# Side-chain swaps in a nanobody against a YafQ family toxin

The target is a type II toxin-antitoxin system YafQ family toxin from Bacteroidota.

Target sequence: MYRLEYTTNFKKDLKTCKKRGLELHLLQRVIDILQETGTLPNQYRPHKLSGKFEGLWECHIKSDWLLIWQQNDTELVLIMTDTGTHADLY

Starting nanobody, numbered sequentially: QVQLVETGGGLVQPGGSLRLSCTASGFTFSYYYMNWVRQAPGKGLEWLSLISGSGSRISYADSVKGRFTISRDNAKNTLYLQMNSLQPDDTAVYFCARAEIPIPDIPIIYSDHWGQGTQVTVSS

A model of the two together, with the target as the first chain:
Amino acid sequence: MYRLEYTTNFKKDLKTCKKRGLELHLLQRVIDILQETGTLPNQYRPHKLSGKFEGLWECHIKSDWLLIWQQNDTELVLIMTDTGTHADLY
Amino acid sequence: QVQLVETGGGLVQPGGSLRLSCTASGFTFSYYYMNWVRQAPGKGLEWLSLISGSGSRISYADSVKGRFTISRDNAKNTLYLQMNSLQPDDTAVYFCARAEIPIPDIPIIYSDHWGQGTQVTVSS
């Protein structure tokens, strides 16, 4: 449904996540759900960010593993921008 | 332990067809994107095709688009590659691989488990 784009920073974050031993297939499962409908089940706690990341979305793949993205519902585009632990991103 | 076992390779004449199978065990098969990759003699790895866990998303390399069809049967934990119109330059060892995440342009890099491969030889 949505077109996916990945930033250079997101690809860099993926390398870090793989080196930390994070199971990237769990991230892909969340991306698949998001791509299909533009929404996520409440278990991932999706929410809009404010301040520094104003206008971006965040969710929790696991308790300390975040995904941050930009969503355009008019053009049906999802841009994956950041992923990693709280320490990695904040 | 994760296992992937390819079968169905063999010798076939040009223009012929083969169906490869890859039986998966040791993980929840339906959760993972799966790849087919080949390696021709003296050459590097060439990514061929990718399929999502549910089977709803599929992509192909230009070199095989229209000739090869990827599919899966999640009830049987099996991945398939139907290869039609085979030519001598399709001769290679064919591998199935489990993908962690399907990033465009780099799908092989995020493939974490590979089968032993099955030989396909296209010769008159």

All structures and binding outcomes described here are computed predictions, not measurements.

## Tyr31Asp/Pro107Met

Tyr31Asp/Pro107Met is predicted to boost binding greatly over the starting nanobody, which has no reliable placement on the target. In CDR1, Asp31 forms a salt bridge with target Arg29. Met107 in CDR3 makes no lasting contact, although removing a proline may let the loop change shape. Either swap could be responsible, and both pass into the current lead.

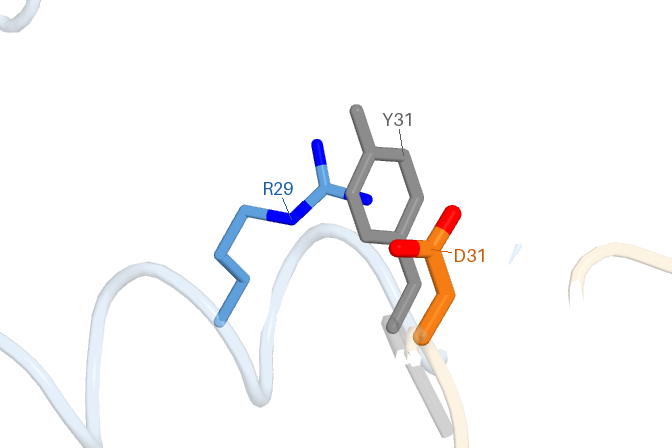
Tyr31Asp beside target Arg29, with the old side chain gray, the new one orange and target residues blue. The close-ups each come from a single predicted structure, whose polar contacts are dashed; only those that persist from model to model count as bonds in the text.

## Pro102Ser

Predicted affinity increases with Pro102Ser, which joins the current lead. Proline at this CDR3 position rests against target Gln28, whereas serine hydrogen-bonds to it through both backbone and side chain. Replacing proline frees a backbone NH, and the new bonds plausibly outweigh the lost contact between binder Ile101 and target Leu14.

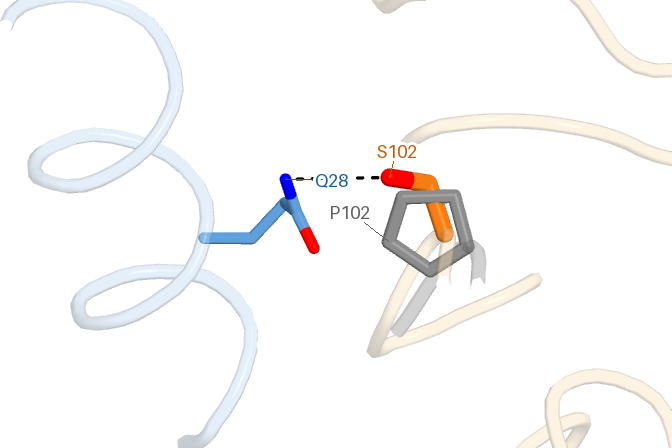
Pro102Ser next to target Gln28.

## Ser102Pro/Tyr110Pro

Ser102Pro/Tyr110Pro brings a large predicted loss, leaving no dependable model of the complex. One swap undoes the previous gain. The other removes a CDR3 tyrosine that lies against target Leu14, Lys18 and Leu24 and hydrogen-bonds to the Lys15 backbone. Proline can neither span that surface nor donate the bond.

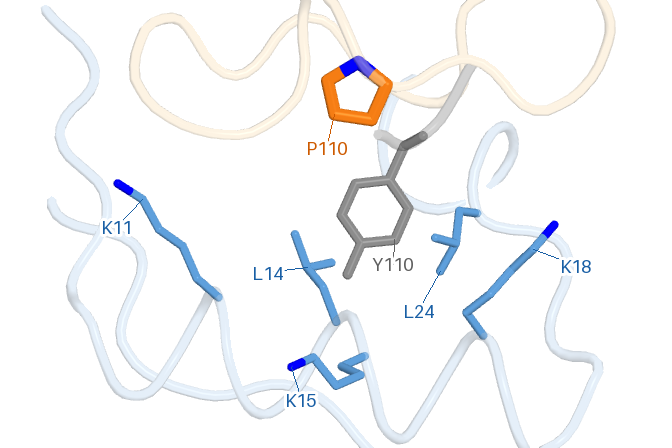
Tyr110Pro overlaid on the earlier pose, near target Leu14, Lys15, Lys18 and Leu24.

## Tyr33Thr/Ile103Ser/Tyr110Asp

The Tyr33Thr/Ile103Ser/Tyr110Asp variant underperforms severely in silico, and its placement is uncertain. In the current lead, CDR1 Tyr33 covers target Gln28 and Asp32 and hydrogen-bonds to the latter, while CDR3 Ile103 meets target Tyr6. Shrinking these two and Tyr110 to small polar residues probably sacrifices much of the buried surface, though the individual costs are unresolved.

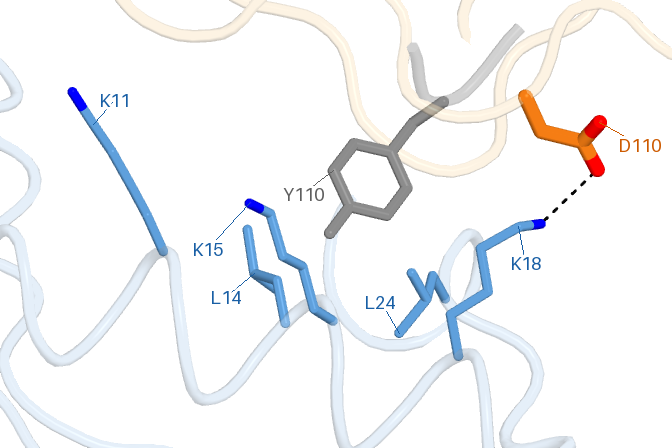
Tyr110Asp with target Leu14, Lys15, Lys18 and Leu24.

## Glu100Thr/Tyr110Gln

Glu100Thr/Tyr110Gln is predicted to impair binding sharply, with no convincing docked arrangement. Glu100 in CDR3 normally pairs with target Lys18 and leans on Leu24. Threonine lacks the charge for that salt bridge, and glutamine at 110 offers no ring to the target's leucines. Both swaps may therefore weaken the same patch.

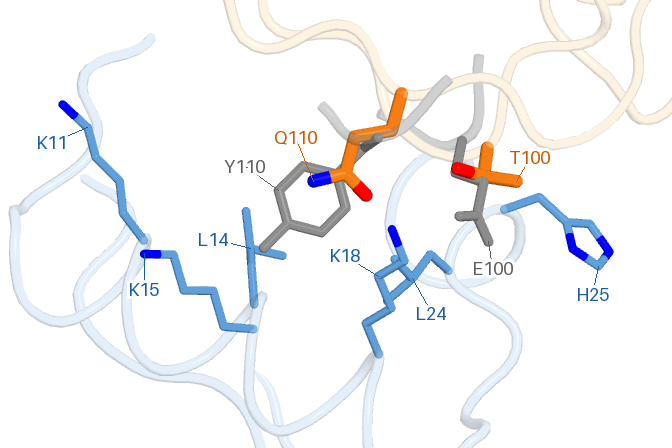
Glu100Thr and Tyr110Gln among target Leu14, Lys18, Leu24 and His25.

## Arg57Tyr/Asp112Glu

Predicted affinity decreases steeply with Arg57Tyr/Asp112Glu. Arg57 in CDR2 lies along target Asp32, hydrogen-bonds to its backbone and to Gln35, and forms a salt bridge with Glu36. Tyrosine keeps none of these contacts.

In CDR3, Asp112 only grazes target Lys18. The longer Glu112 forms a salt bridge with it, but binder Glu100 loses its own as the loop's contacts shift. The variant thus seems to trade one ion pair for another while surrendering its CDR2 anchor.

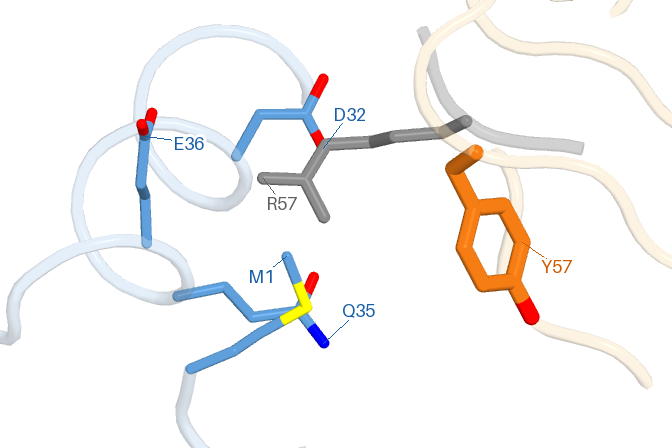
Arg57Tyr facing target Asp32, Gln35 and Glu36.

## Arg57Gln/Ile106Trp

Arg57Gln/Ile106Trp is predicted to diminish binding, so the current lead stands. Neutral Gln57 merely brushes target Asp32 and Gln35. In CDR3, Trp106 keeps isoleucine's contact with target Lys11 and also reaches Lys15. Losing arginine beside an acidic patch is the likelier cause, although binder Asp105 and Tyr110 also give up polar contacts.

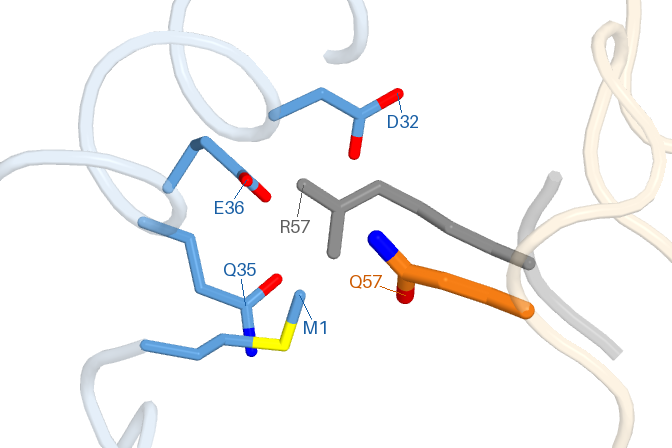
Arg57Gln near target Asp32, Gln35 and Glu36.

## Asp31Tyr/Ser102Leu/Ile106Trp

Asp31Tyr/Ser102Leu/Ile106Trp outperforms the current lead in silico and replaces it. Tyr31 exchanges the salt bridge to target Arg29 for a glancing touch. Leu102 loses serine's side-chain bond but nestles against target Gln28, with backbone hydrogen bonds to both Gln28 and Tyr6. Trp106 again spans target Lys11 and Lys15, whose long aliphatic stems suit a broad aromatic ring.

Nearby, binder Ile101 gains contact with target Leu14 and Leu27, and binder Glu100 forms a backbone-to-backbone bond with target His25. These additions appear to outweigh the loss of the binder's Asp105 salt bridge and Tyr110 hydrogen bond.

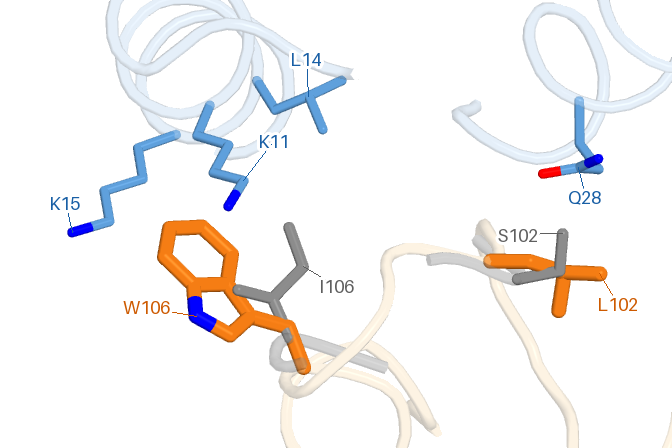
Ser102Leu and Ile106Trp with target Lys11, Leu14, Lys15 and Gln28.

## Leu102Ser/Ile103Leu/Pro104Gly

Leu102Ser/Ile103Leu/Pro104Gly gives a heavy predicted loss. Ser102 retains only the backbone bond to target Gln28. Residue 103 stays on target Tyr6 but moves from Lys11 and Leu14 to Gln28 and Ile31. Gly104 scarcely reaches target Tyr6, where proline sat snugly, and binder Trp106 leaves target Lys15 for Tyr6 and Leu14. Altered branching and a flexible glycine may together unsettle the loop.

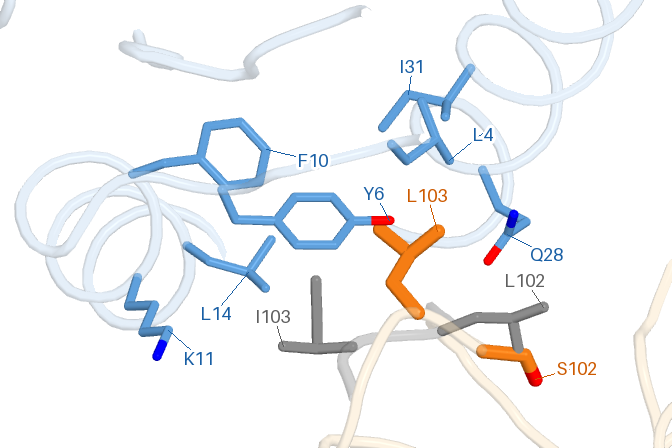
Leu102Ser and Ile103Leu among target Tyr6, Lys11, Leu14, Gln28 and Ile31.

## Leu102Ser

Leu102Ser alone leaves predicted binding essentially unchanged, and the current lead keeps leucine. Serine preserves the backbone bond to target Gln28, while the packing there and the bond to target Tyr6 disappear at little apparent cost. The preceding loss therefore probably involves the swaps at 103 and 104.

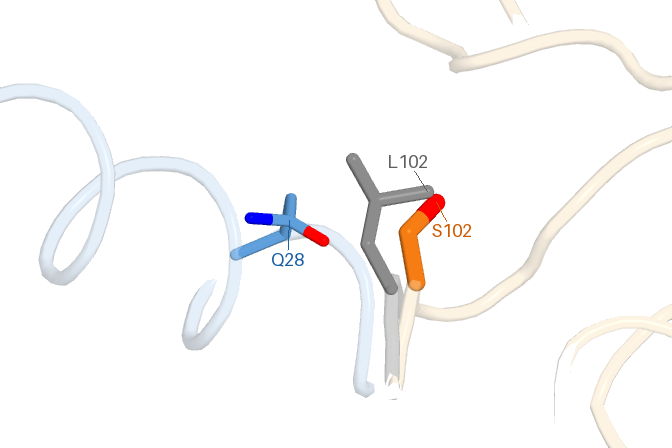
Leu102Ser beside target Gln28.

## Tyr32Ala/Tyr33Asp/Ile101Met

Tyr32Ala/Tyr33Asp/Ile101Met is predicted to diminish binding greatly. Ala32 forfeits tyrosine's packing and hydrogen bond with target His25. Asp33 places a negative charge close to target Asp32, and binder Arg57 loses several contacts with that acidic patch. Met101 touches the same target residues as isoleucine (Leu14, Leu24, Leu27 and Gln28), so suspicion falls mainly on the CDR1 swaps.

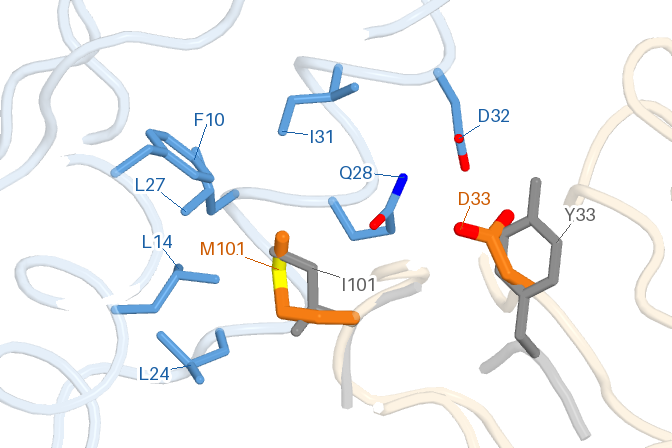
Tyr33Asp and Ile101Met with target Leu14, Leu24, Leu27, Gln28 and Asp32.

## Leu102Ser/Trp106Ile

With Leu102Ser/Trp106Ile, predicted affinity decreases. Ser102 hydrogen-bonds to target Gln28, and Ile106 reaches target Lys11 but not Lys15. The polar contacts of binder Asp105 and Tyr110 return, while Glu100 loses its backbone bond and Ile101 parts from target Leu14 and Leu27. Because Leu102Ser alone is neutral, the comparison points to tryptophan, which may help seat the rest of CDR3.

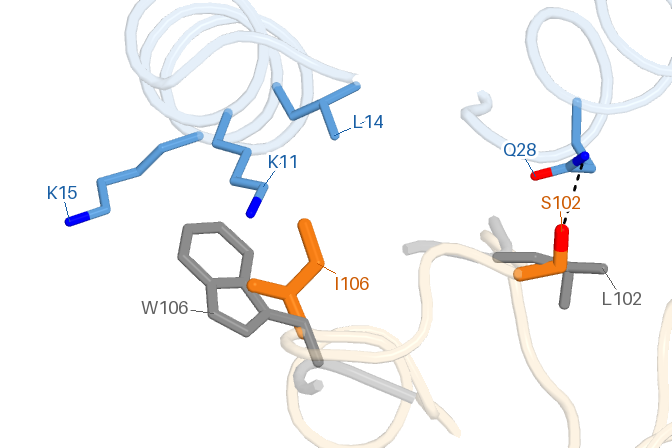
Leu102Ser and Trp106Ile near target Lys11, Leu14, Lys15 and Gln28.

## Tyr33Asp/Ile101Leu

Tyr33Asp/Ile101Leu underperforms by a wide margin in silico. Aspartate again confronts target Asp32 with a like charge in place of a hydrogen bond, and binder Arg57 again loses its salt bridge to target Glu36. Leu101 keeps target Leu14 and Leu24 but misses Leu27 and Gln28. Repulsion would explain both Asp33 variants, though neither isolates it.

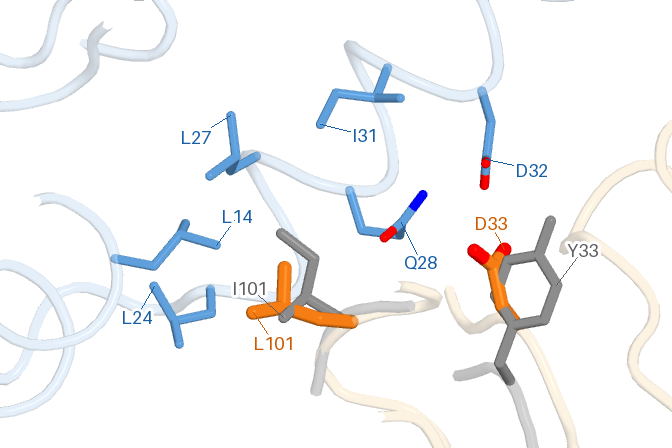
Tyr33Asp and Ile101Leu among target Leu14, Leu24, Leu27, Gln28 and Asp32.

## Glu100Val/Trp106Tyr/Asp112Asn

Glu100Val/Trp106Tyr/Asp112Asn is predicted to impair binding severely, and no trustworthy complex emerges. Valine cannot replace glutamate's salt bridge to target Lys18, and tyrosine offers target Lys11 and Lys15 a smaller ring. Binder Asp112 has no persistent contact to lose, although neutralizing it removes another negative charge near this lysine-rich helix.

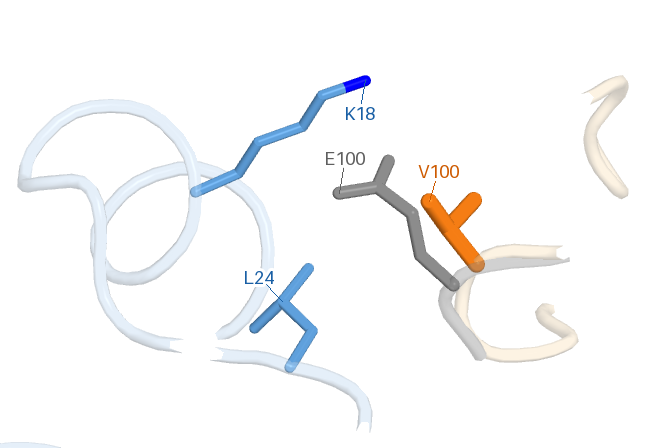
Glu100Val beside target Lys18 and Leu24.

## Tyr31Arg/Glu100Tyr

Tyr31Arg/Glu100Tyr produces a large predicted loss and leaves the binding geometry undefined. Arginine may be repelled by target Arg29, which Tyr31 only skims, and Tyr100 has no charge to pair with target Lys18. Every variant lacking Glu100 fares poorly, suggesting that the acid matters, though each carries other swaps.

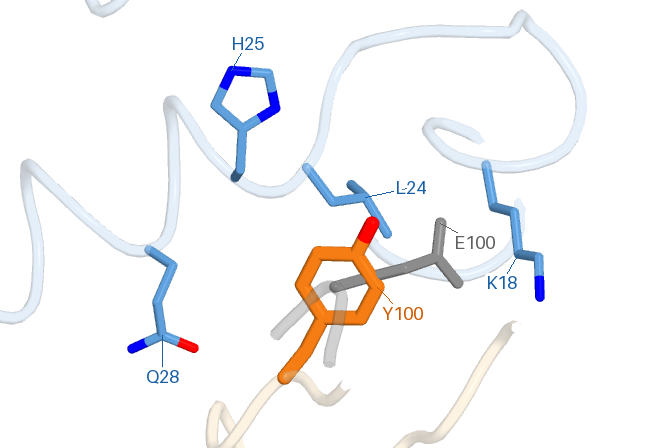
Glu100Tyr with target Lys18, Leu24, His25 and Gln28.

## Tyr31Asp

Tyr31Asp makes no appreciable difference to predicted affinity and is not adopted. Aspartate restores the salt bridge with target Arg29, but the cost of stripping water from both charges may cancel the attraction. This hints that Pro107Met contributed to the first gain, albeit in a different background.

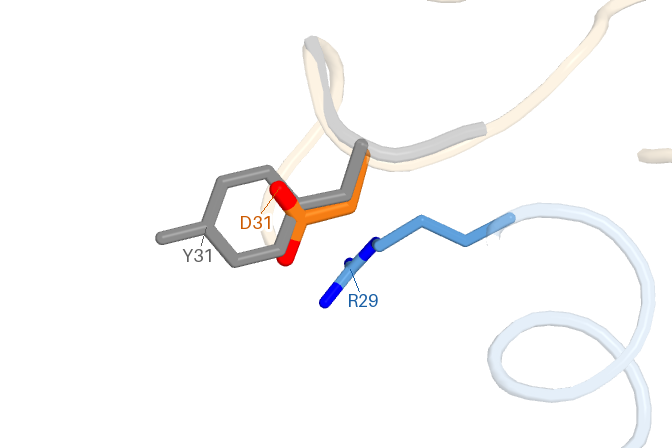
Tyr31Asp next to target Arg29.

## What the target asks of a binder

The best design is the Asp31Tyr/Ser102Leu/Ile106Trp variant, which differs from the start by Pro102Leu/Ile106Trp/Pro107Met. It has a confidently modelled interface and a large predicted gain over the starting nanobody.

Final sequence: QVQLVETGGGLVQPGGSLRLSCTASGFTFSYYYMNWVRQAPGKGLEWLSLISGSGSRISYADSVKGRFTISRDNAKNTLYLQMNSLQPDDTAVYFCARAEILIPDWMIIYSDHWGQGTQVTVSS

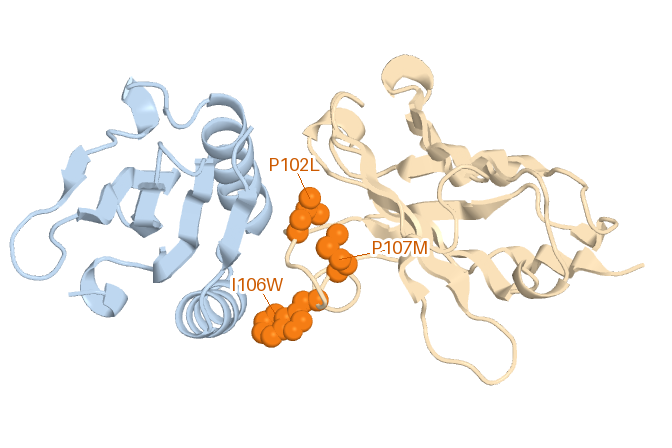
The final complex, with the target pale blue, the binder pale orange and side chains that differ from the start as orange spheres.

The predictions favor a largely hydrophobic CDR3. Ile101 and Tyr110 cover the target's helical leucines, Ile103 and Pro104 meet its Tyr6, and Trp106 lies across its Lys11 and Lys15. Position 102 accepts leucine or serine, both of which make a backbone bond to target Gln28.

Around this core, they favor complementary charges, with Glu100 opposite target Lys18 and Arg57 opposite target Asp32 and Glu36. Binder Tyr32 and Tyr33 supply rings and hydrogen bonds to target His25 and Asp32, respectively, while position 31 tolerates tyrosine or aspartate.

Judging mostly from combined swaps, the predictions disfavor proline at 102, an acid at 33, loss of charge at 57 or 100, smaller side chains at 106 or 110, and reshaping of the Ile103–Pro104 segment.